# Substitutions in a helical minibinder against the chaperone HscA

The starting design is a 63-residue minibinder whose two helices lie against a largely helical surface of HscA, an Fe-S protein assembly chaperone from Alphaproteobacteria. All structures and outcomes described here are computed predictions, plausible but unverified by measurement.

Target sequence, possibly a single domain of the protein: MLAVSAEERTTGVAQRIEVKPSYGLSHDDMADMLYDSLEYAEADVTQRLLVEARVEARRNLLALEAALANDGSLLAAAERATLDAARSHLEAAVSGEDRDAINAAAEALEGLSKPFAERRMDRGIREALAGLSVGELESRVGE

Starting design: SSSFFEELERFMAELDNLTSRLKAAARRAKGGDEESEDEILEILREIKELAEQFRAFLRRRSQ

Predicted starting complex, target first:
Amino acid sequence: MLAVSAEERTTGVAQRIEVKPSYGLSHDDMADMLYDSLEYAEADVTQRLLVEARVEARRNLLALEAALANDGSLLAAAERATLDAARSHLEAAVSGEDRDAINAAAEALEGLSKPFAERRMDRGIREALAGLSVGELESRVGE
Amino acid sequence: SSSFFEELERFMAELDNLTSRLKAAARRAKGGDEESEDEILEILREIKELAEQFRAFLRRRSQ
């Protein structure tokens, strides 16, 4: 025990603050403190990444739900069932602790939704062009 | 980074905006406003560009 009595740190916390150069703390003790700090940092980063993946997945699910409410008629029943199954798979992954599973389920849902996205764009363009034709017809009638 | 569905929503919102502008320009053109025909052409070009960007966006997410 060094003169400071490192054992007065029987709670363990105070000894980890000790200055290494002058005494007492072995290289192993300092390595232990650094390892604990690395474990905390790893756990913290891991948890933050998981939370971020959950948040993003939930935003994606909300956006797709709104799209289906607005434009679901563009899908055949089988296509809708396929998307609903992929949505449920992502929801299940979000409830878990596996970030890679969340990301994989999200990517699968993205891939399955591309034909839906294309039809939405095509429908929107057709509606824009139809609006132009109506405006031109009304002008001719007013002559 | 933006999610796939967030970017999709941006494309759809921009198309809605262009559609609204196109309809307004069409109404002004039927009322005899000559400058509205140039605006209609510009908006149609913007919709074409949006559609091209949309196709590229979907292709990037495929890889």

Near the binder's N terminus, Phe5 rests against target Asn60, Leu64, Leu109, Glu110 and Ser113, while binder Glu6 forms a salt bridge with target Arg59. The first helix then lays Leu8, Met12, Leu15, Thr19 and Leu22 along the target from Ala117 to Leu132. From the second helix, Phe54 meets target Ala117, Glu118 and Met121, and the binder's C-terminal loop makes polar contacts with target Glu110 and Lys114. This design is the first current lead.

## 1. Arginine in place of Ser2 and methionine in place of Leu15

With these two substitutions, the binder likely ranks alongside the current lead. In the N-terminal loop, Ser2 only grazes target Glu56, and arginine finds no lasting partner. In the first helix, methionine keeps the contacts of Leu15 with target Gly124 and Ile125 and also reaches Met121, a modest change between hydrophobic residues of similar size. Neither substitution is carried forward.

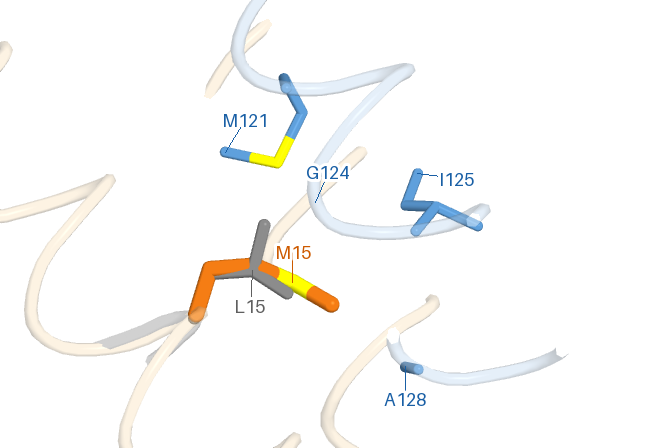
Methionine (orange) in place of binder Leu15 (gray), with target Met121, Gly124, Ile125 and Ala128 (blue). Each close-up shows one of several predicted models, with close polar atoms joined by dashes; a bond that most other predictions lack is treated as absent in the text.

## 2. Aspartate in place of Phe4 and tyrosine in place of Glu6

For this pair in the first helix, predicted binding deteriorates sharply. In the current lead, Phe4 lies against target Glu110 and Lys114, and binder Glu6 pairs with target Arg59. The variant cannot be placed reliably on the target, so its contacts are unknown. Aspartate might be repelled by target Glu110, and tyrosine cannot form the salt bridge, but the two effects are not separable. Both substitutions are dropped.

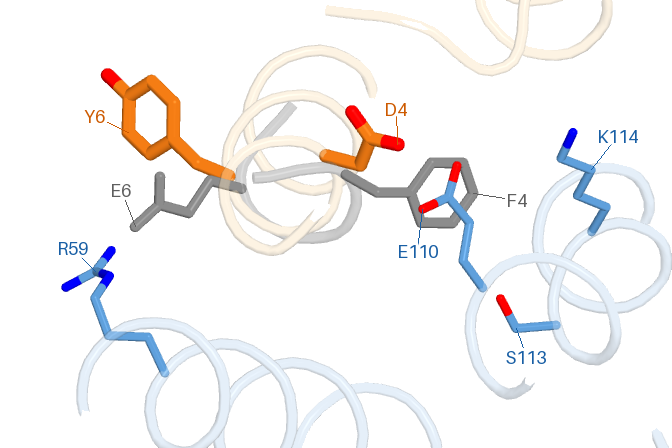
Aspartate and tyrosine in place of binder Phe4 and Glu6, laid onto the earlier design's pose, with target Arg59, Glu110, Ser113 and Lys114.

## 3. Alanine in place of Leu58

With alanine at this position in the second helix, the binder ends up binding worse in the model. The backbone hydrogen bond to target Lys114 survives, but the short side chain no longer reaches target Glu118. That lost packing probably outweighs a new contact between binder Phe11 and target Met121. Leu58 stays.

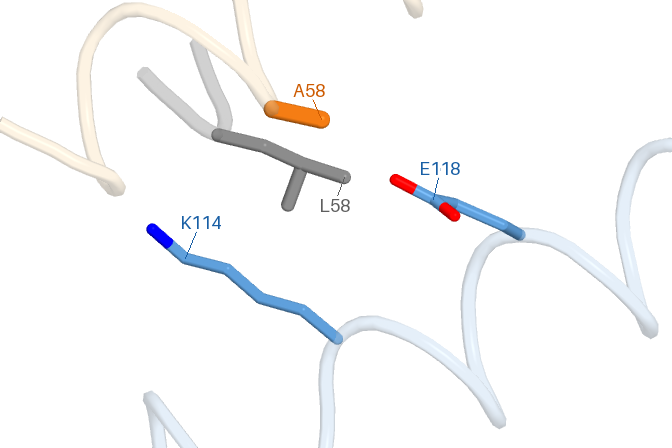
Alanine in place of binder Leu58, with target Lys114 and Glu118.

## 4. Methionine in place of Arg61

This variant is predicted to underperform the current lead. Arg61, in the binder's C-terminal loop, forms a salt bridge with target Glu110 and a backbone hydrogen bond to target Lys114. Methionine is also long and flexible but has no charge, and it keeps only the backbone bond. The likely cost is a charge pair lost with nothing gained in return, and the substitution is set aside.

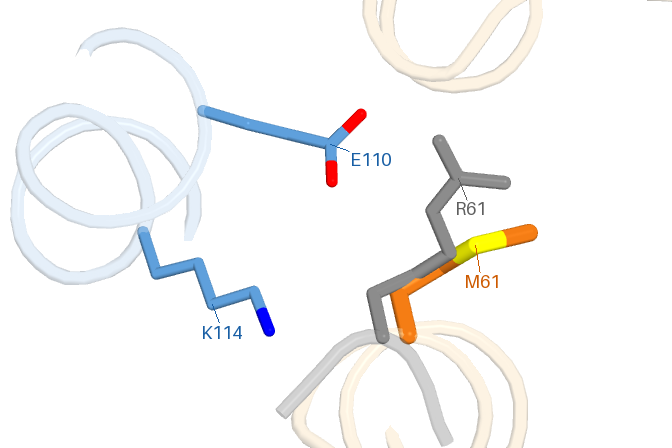
Methionine in place of binder Arg61, with target Glu110 and Lys114.

## 5. Methionine in place of Glu9

The binder with methionine here is a weaker predicted hit than the current lead. Glu9, in the first helix, only brushes target Ala63, whereas methionine settles against it. The added packing does not explain the decline, and it shows that a closer contact need not mean a better design. Glu9 is retained.

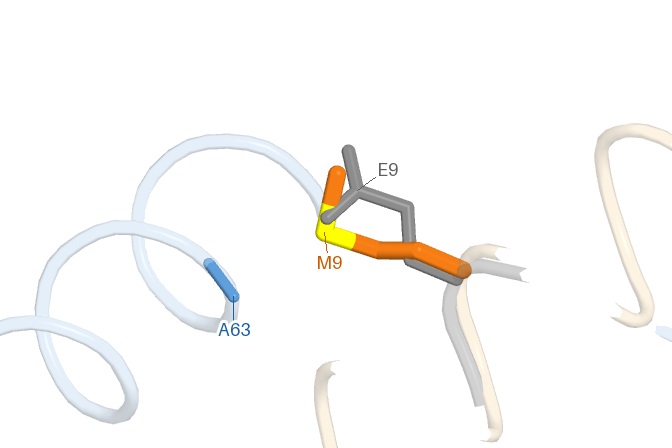
Methionine in place of binder Glu9, with target Ala63.

## 6. Asparagine in place of Leu41

Binding is modelled for asparagine at this site in the second helix, where it helps greatly. Leu41 has no persistent contact with the target, but asparagine forms a hydrogen bond to target Arg140. An amide oxygen is a good acceptor for arginine's guanidinium group, so the gain plausibly comes from putting a polar partner where a hydrophobic side chain offered none. The variant becomes the current lead.

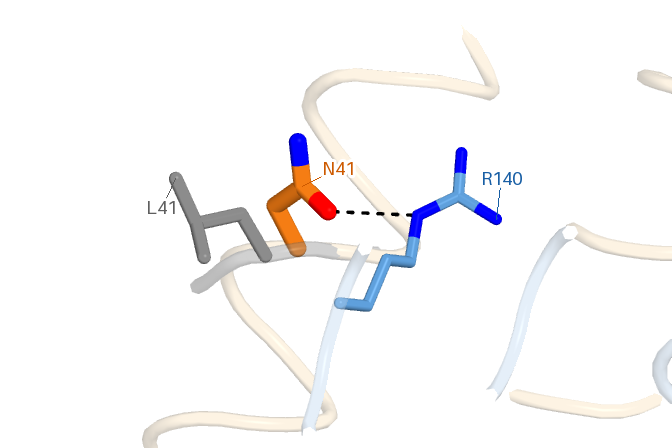
Asparagine in place of binder Leu41, with target Arg140.

## 7. Serine in place of Ile40

With serine at the neighbouring position, the binder likely ranks level with the current lead. In that lead, Ile40 leans on target Arg140, while the smaller serine makes no stable contact with the target. This packing therefore appears to contribute little. The lead keeps Ile40.

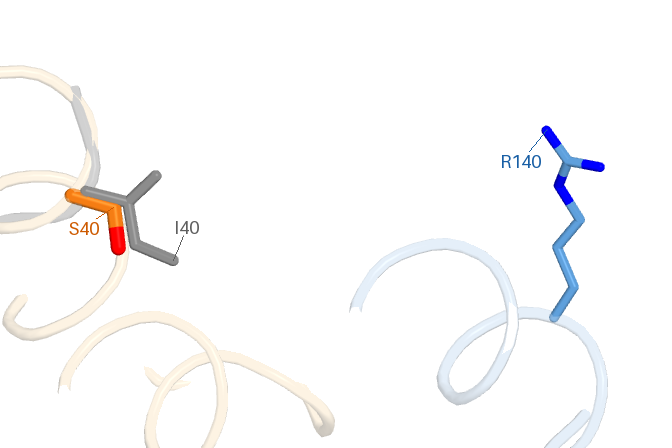
Serine in place of binder Ile40, with target Arg140.

## 8. Methionine in place of Phe4

For this substitution, predicted binding remains essentially unchanged. Phe4 touches target Glu110 and Lys114, and methionine keeps only the former contact, while binder Phe11 comes against target Met121. An aromatic ring seems dispensable here when another sizeable nonpolar side chain takes its place. The substitution is not adopted.

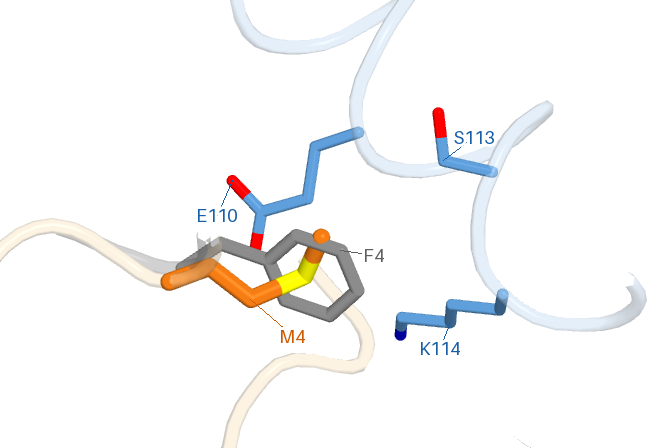
Methionine in place of binder Phe4, with target Glu110, Ser113 and Lys114.

## 9. Threonine in place of Ser3 and proline in place of Arg61

With a substitution in each terminal loop, the binder ends up with better predicted binding. Threonine retains the hydrogen bond of Ser3 to target Asn60 and, with its extra methyl group, fits against target Glu56, Arg59 and Asn60. Nearby, binder Ser1 and Phe5 gain backbone hydrogen bonds to target Arg59 and Asn60, respectively, and binder Glu6 closes against target Arg59.

Proline gives up the packing and salt bridge that Arg61 makes with target Glu110. Because losing that bridge accompanies a decline in variant 4, a better-seated N terminus may be compensating, although proline could also help by restricting its loop. Neither substitution is tested alone, and both pass into the new current lead.

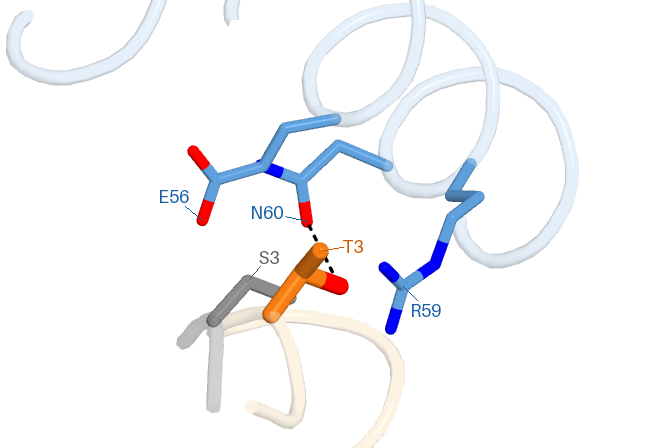
Threonine in place of binder Ser3, with target Glu56, Arg59 and Asn60.

## 10. Threonine in place of Ala26

This variant is predicted to match the current lead. Ala26, late in the first helix, scarcely reaches target Leu132. The larger threonine makes firmer contact, but binder Leu22 loses its own contact with the same leucine. One contact seems simply to replace another, and Ala26 stays.

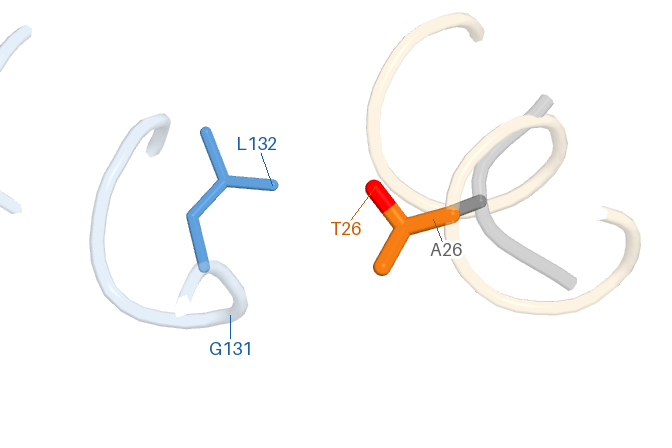
Threonine in place of binder Ala26, with target Gly131 and Leu132.

## 11. Tryptophan in place of Met12

The binder with tryptophan here is expected to be a weaker hit than the current lead. Met12, in the first helix, lies against target Arg120 and Met121, and tryptophan extends this patch to Ala117. Elsewhere, binder Arg60 gains a backbone hydrogen bond to target Lys114, while binder Phe5 loses its bond to target Asn60. The rigid indole may shift the binder where flexible methionine adapts to the surface. Met12 is kept.

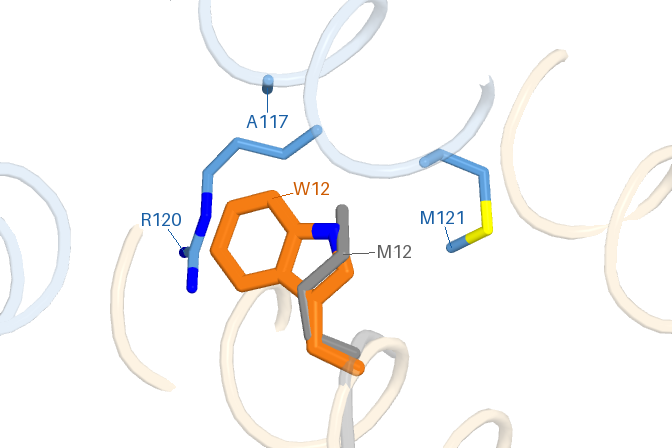
Tryptophan in place of binder Met12, with target Ala117, Arg120 and Met121.

## 12. Tryptophan in place of Thr19

Binding is computed for tryptophan further along the first helix, where it hurts severely. Thr19 sits against target Ala128, and tryptophan touches both that residue and target Glu127. No lost contact accounts for the drop. One possibility is that the helices approach closely over the small alanine, leaving too little room for a bulky ring. The substitution is discarded.

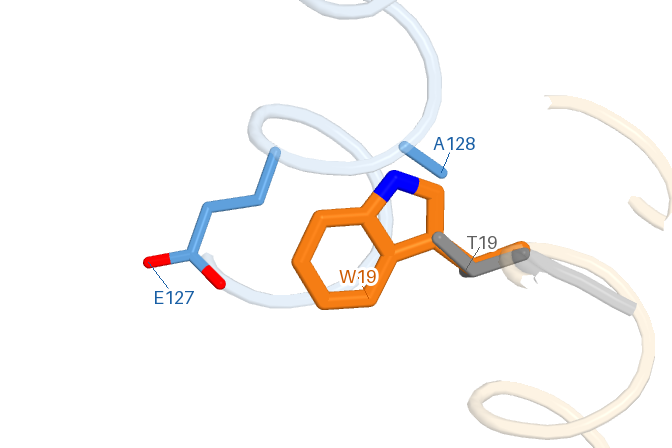
Tryptophan in place of binder Thr19, with target Glu127 and Ala128.

## 13. Alanine in place of Ile47

With alanine in this part of the second helix, the binder likely ranks far below the current lead. Ile47 makes a hydrophobic contact with target Ile125 that alanine cannot sustain. Distant contacts also disappear: the packing of binder Thr3 against target Arg59, and the backbone hydrogen bond between binder Phe5 and target Asn60. The branched side chain may thus help to position the whole binder, and it is retained.

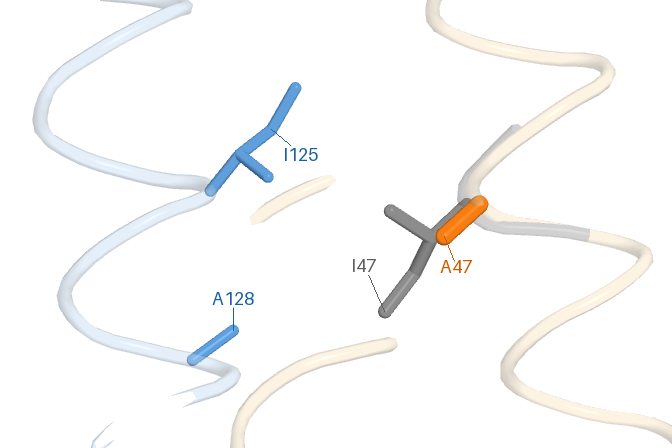
Alanine in place of binder Ile47, with target Ile125 and Ala128.

## 14. Isoleucine in place of Asn41

For this substitution, modelled binding deteriorates relative to the current lead. Isoleucine loses the hydrogen bond to target Arg140 and, like the original leucine, finds no lasting contact. Both aliphatic residues fare worse than asparagine, which supports the inference that this position benefits from a polar partner for the arginine. Asn41 stays.

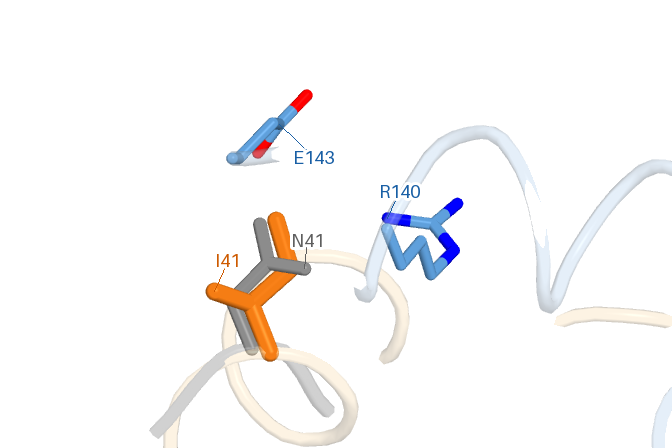
Isoleucine in place of binder Asn41, with target Arg140 and Glu143.

## 15. Aspartate in place of Gln63

As for aspartate at the C terminus, the design is expected to bind about as well as before. Neither glutamine nor aspartate engages the target steadily from this loop position, so the added negative charge presumably has little to act on. Gln63 remains.

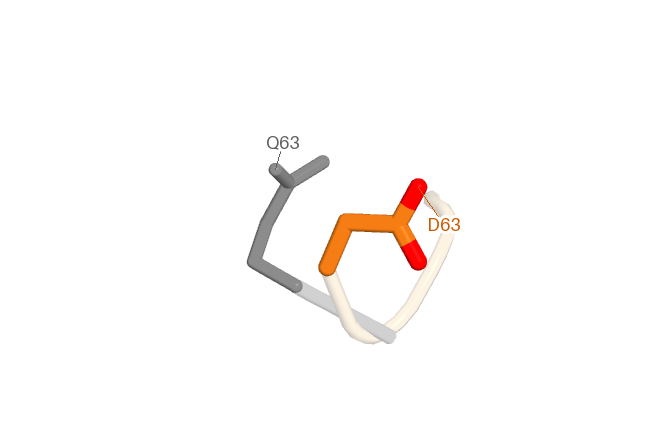
Aspartate in place of binder Gln63, with no target residue close enough to be drawn.

## 16. Phenylalanine in place of Leu15

In the prediction, this variant underperforms the current lead. Phenylalanine keeps leucine's contact with target Ile125 but trades Gly124 for Met121. Binder Thr3 also loses its packing against target Arg59. New salt bridges from binder Arg55 to target Glu118 and Asp122, and a backbone hydrogen bond between binder Arg60 and target Lys114, do not make up the difference. Methionine in variant 1 preserves the glycine contact, suggesting that an aliphatic chain fits this spot better than a flat ring. Leu15 is kept.

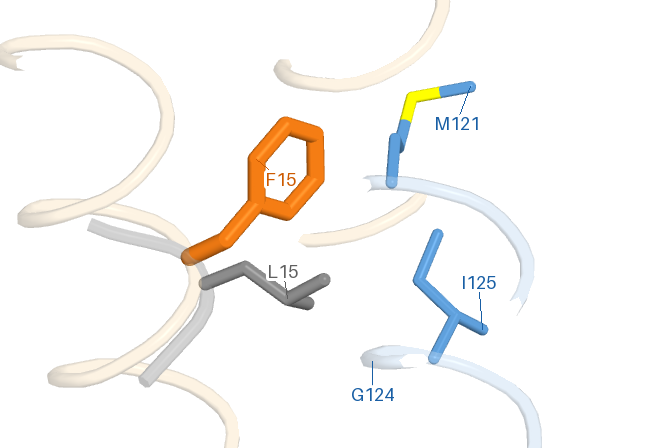
Phenylalanine in place of binder Leu15, with target Met121, Gly124 and Ile125.

## 17. Leucine in place of Ser2

The binder with leucine in its N-terminal loop is a stronger predicted hit than the current lead. Serine and leucine alike only skim target Arg59, so direct contacts do not explain the gain. Binder Glu9 newly rests against target Ala67, which may reflect a small adjustment of the first helix. The variant becomes the current lead.

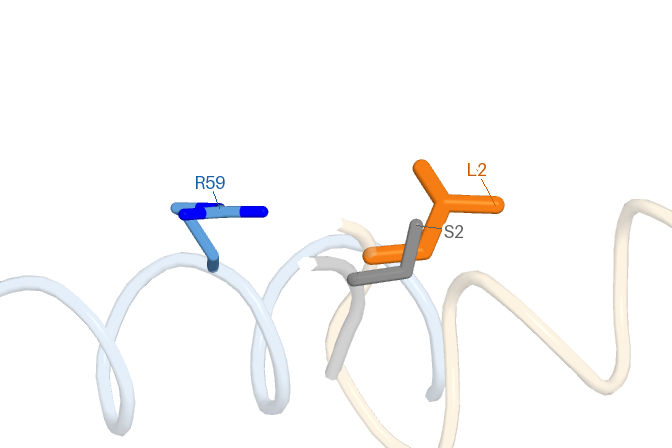
Leucine in place of binder Ser2, with target Arg59.

## 18. Valine in place of Ser1

Binding is modelled for valine at the first position, where it neither helps nor hurts. Both residues make a backbone hydrogen bond to target Arg59, an interaction that evidently does not need the serine hydroxyl. The substitution is not carried forward.

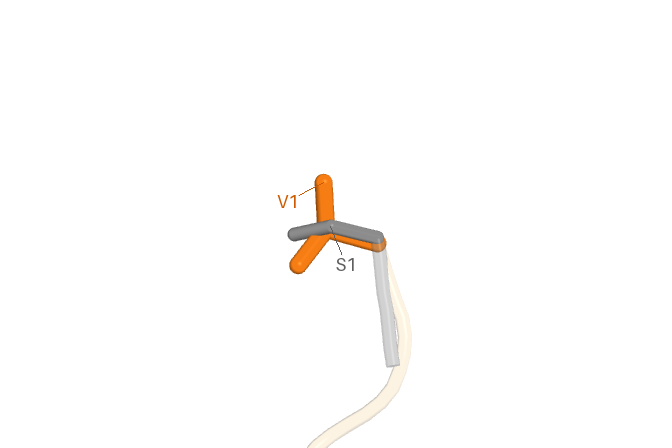
Valine in place of binder Ser1, with no target residue close enough to be drawn.

## The resulting design

The best design overall is variant 17, which differs from the start by Leu2, Thr3, Asn41 and Pro61. It is predicted to bind far better than the starting design, and its interface is modelled with confidence.

Final sequence: SLTFFEELERFMAELDNLTSRLKAAARRAKGGDEESEDEINEILREIKELAEQFRAFLRRPSQ

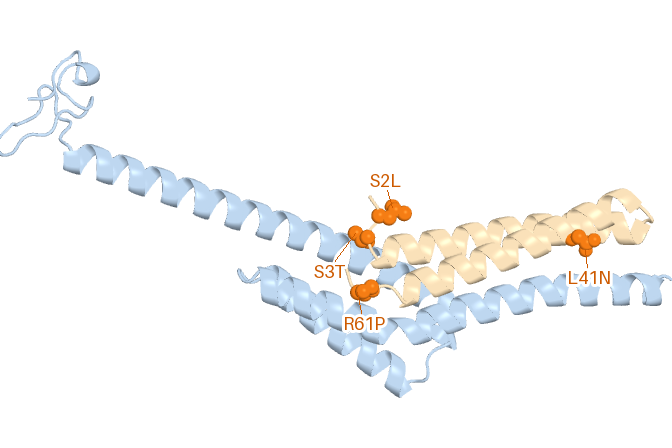
The whole final complex, with the target in pale blue, the binder in pale orange and the side chains that differ from the start as orange spheres.

## What HscA wants from a binder

The predictions favor a closely fitted, mostly hydrophobic face along the target from Ala117 to Leu132. The binder supplies it through Leu8, Met12, Leu15, Thr19 and Leu22 on its first helix and Leu44, Ile47, Phe54 and Leu58 on its second. Size appears to matter in both directions: binder positions 47 and 58 prefer large aliphatic side chains to alanine, while positions 12 and 15 suit flexible nonpolar chains and position 19 a compact residue.

Polar contacts are favored at both ends of this face. At one end, binder position 41 does best with a hydrogen-bonding partner for target Arg140. At the other, binder Thr3, Glu6 and the nearby backbone engage target Arg59 and Asn60, beside the extensively packed ring of binder Phe5. Leucine is favored at binder position 2 for unclear reasons, and Thr3 and Pro61 are supported only as a pair. Binder positions 1, 26, 40 and 63 tolerate the substitutions tried.

The predictions argue against bulky aromatic residues at binder positions 12, 15 and especially 19, against shortening Leu58 and especially Ile47, and against an aliphatic residue at position 41. They also disfavor methionine at binder position 9 or 61, and the combination of aspartate at position 4 with tyrosine at position 6.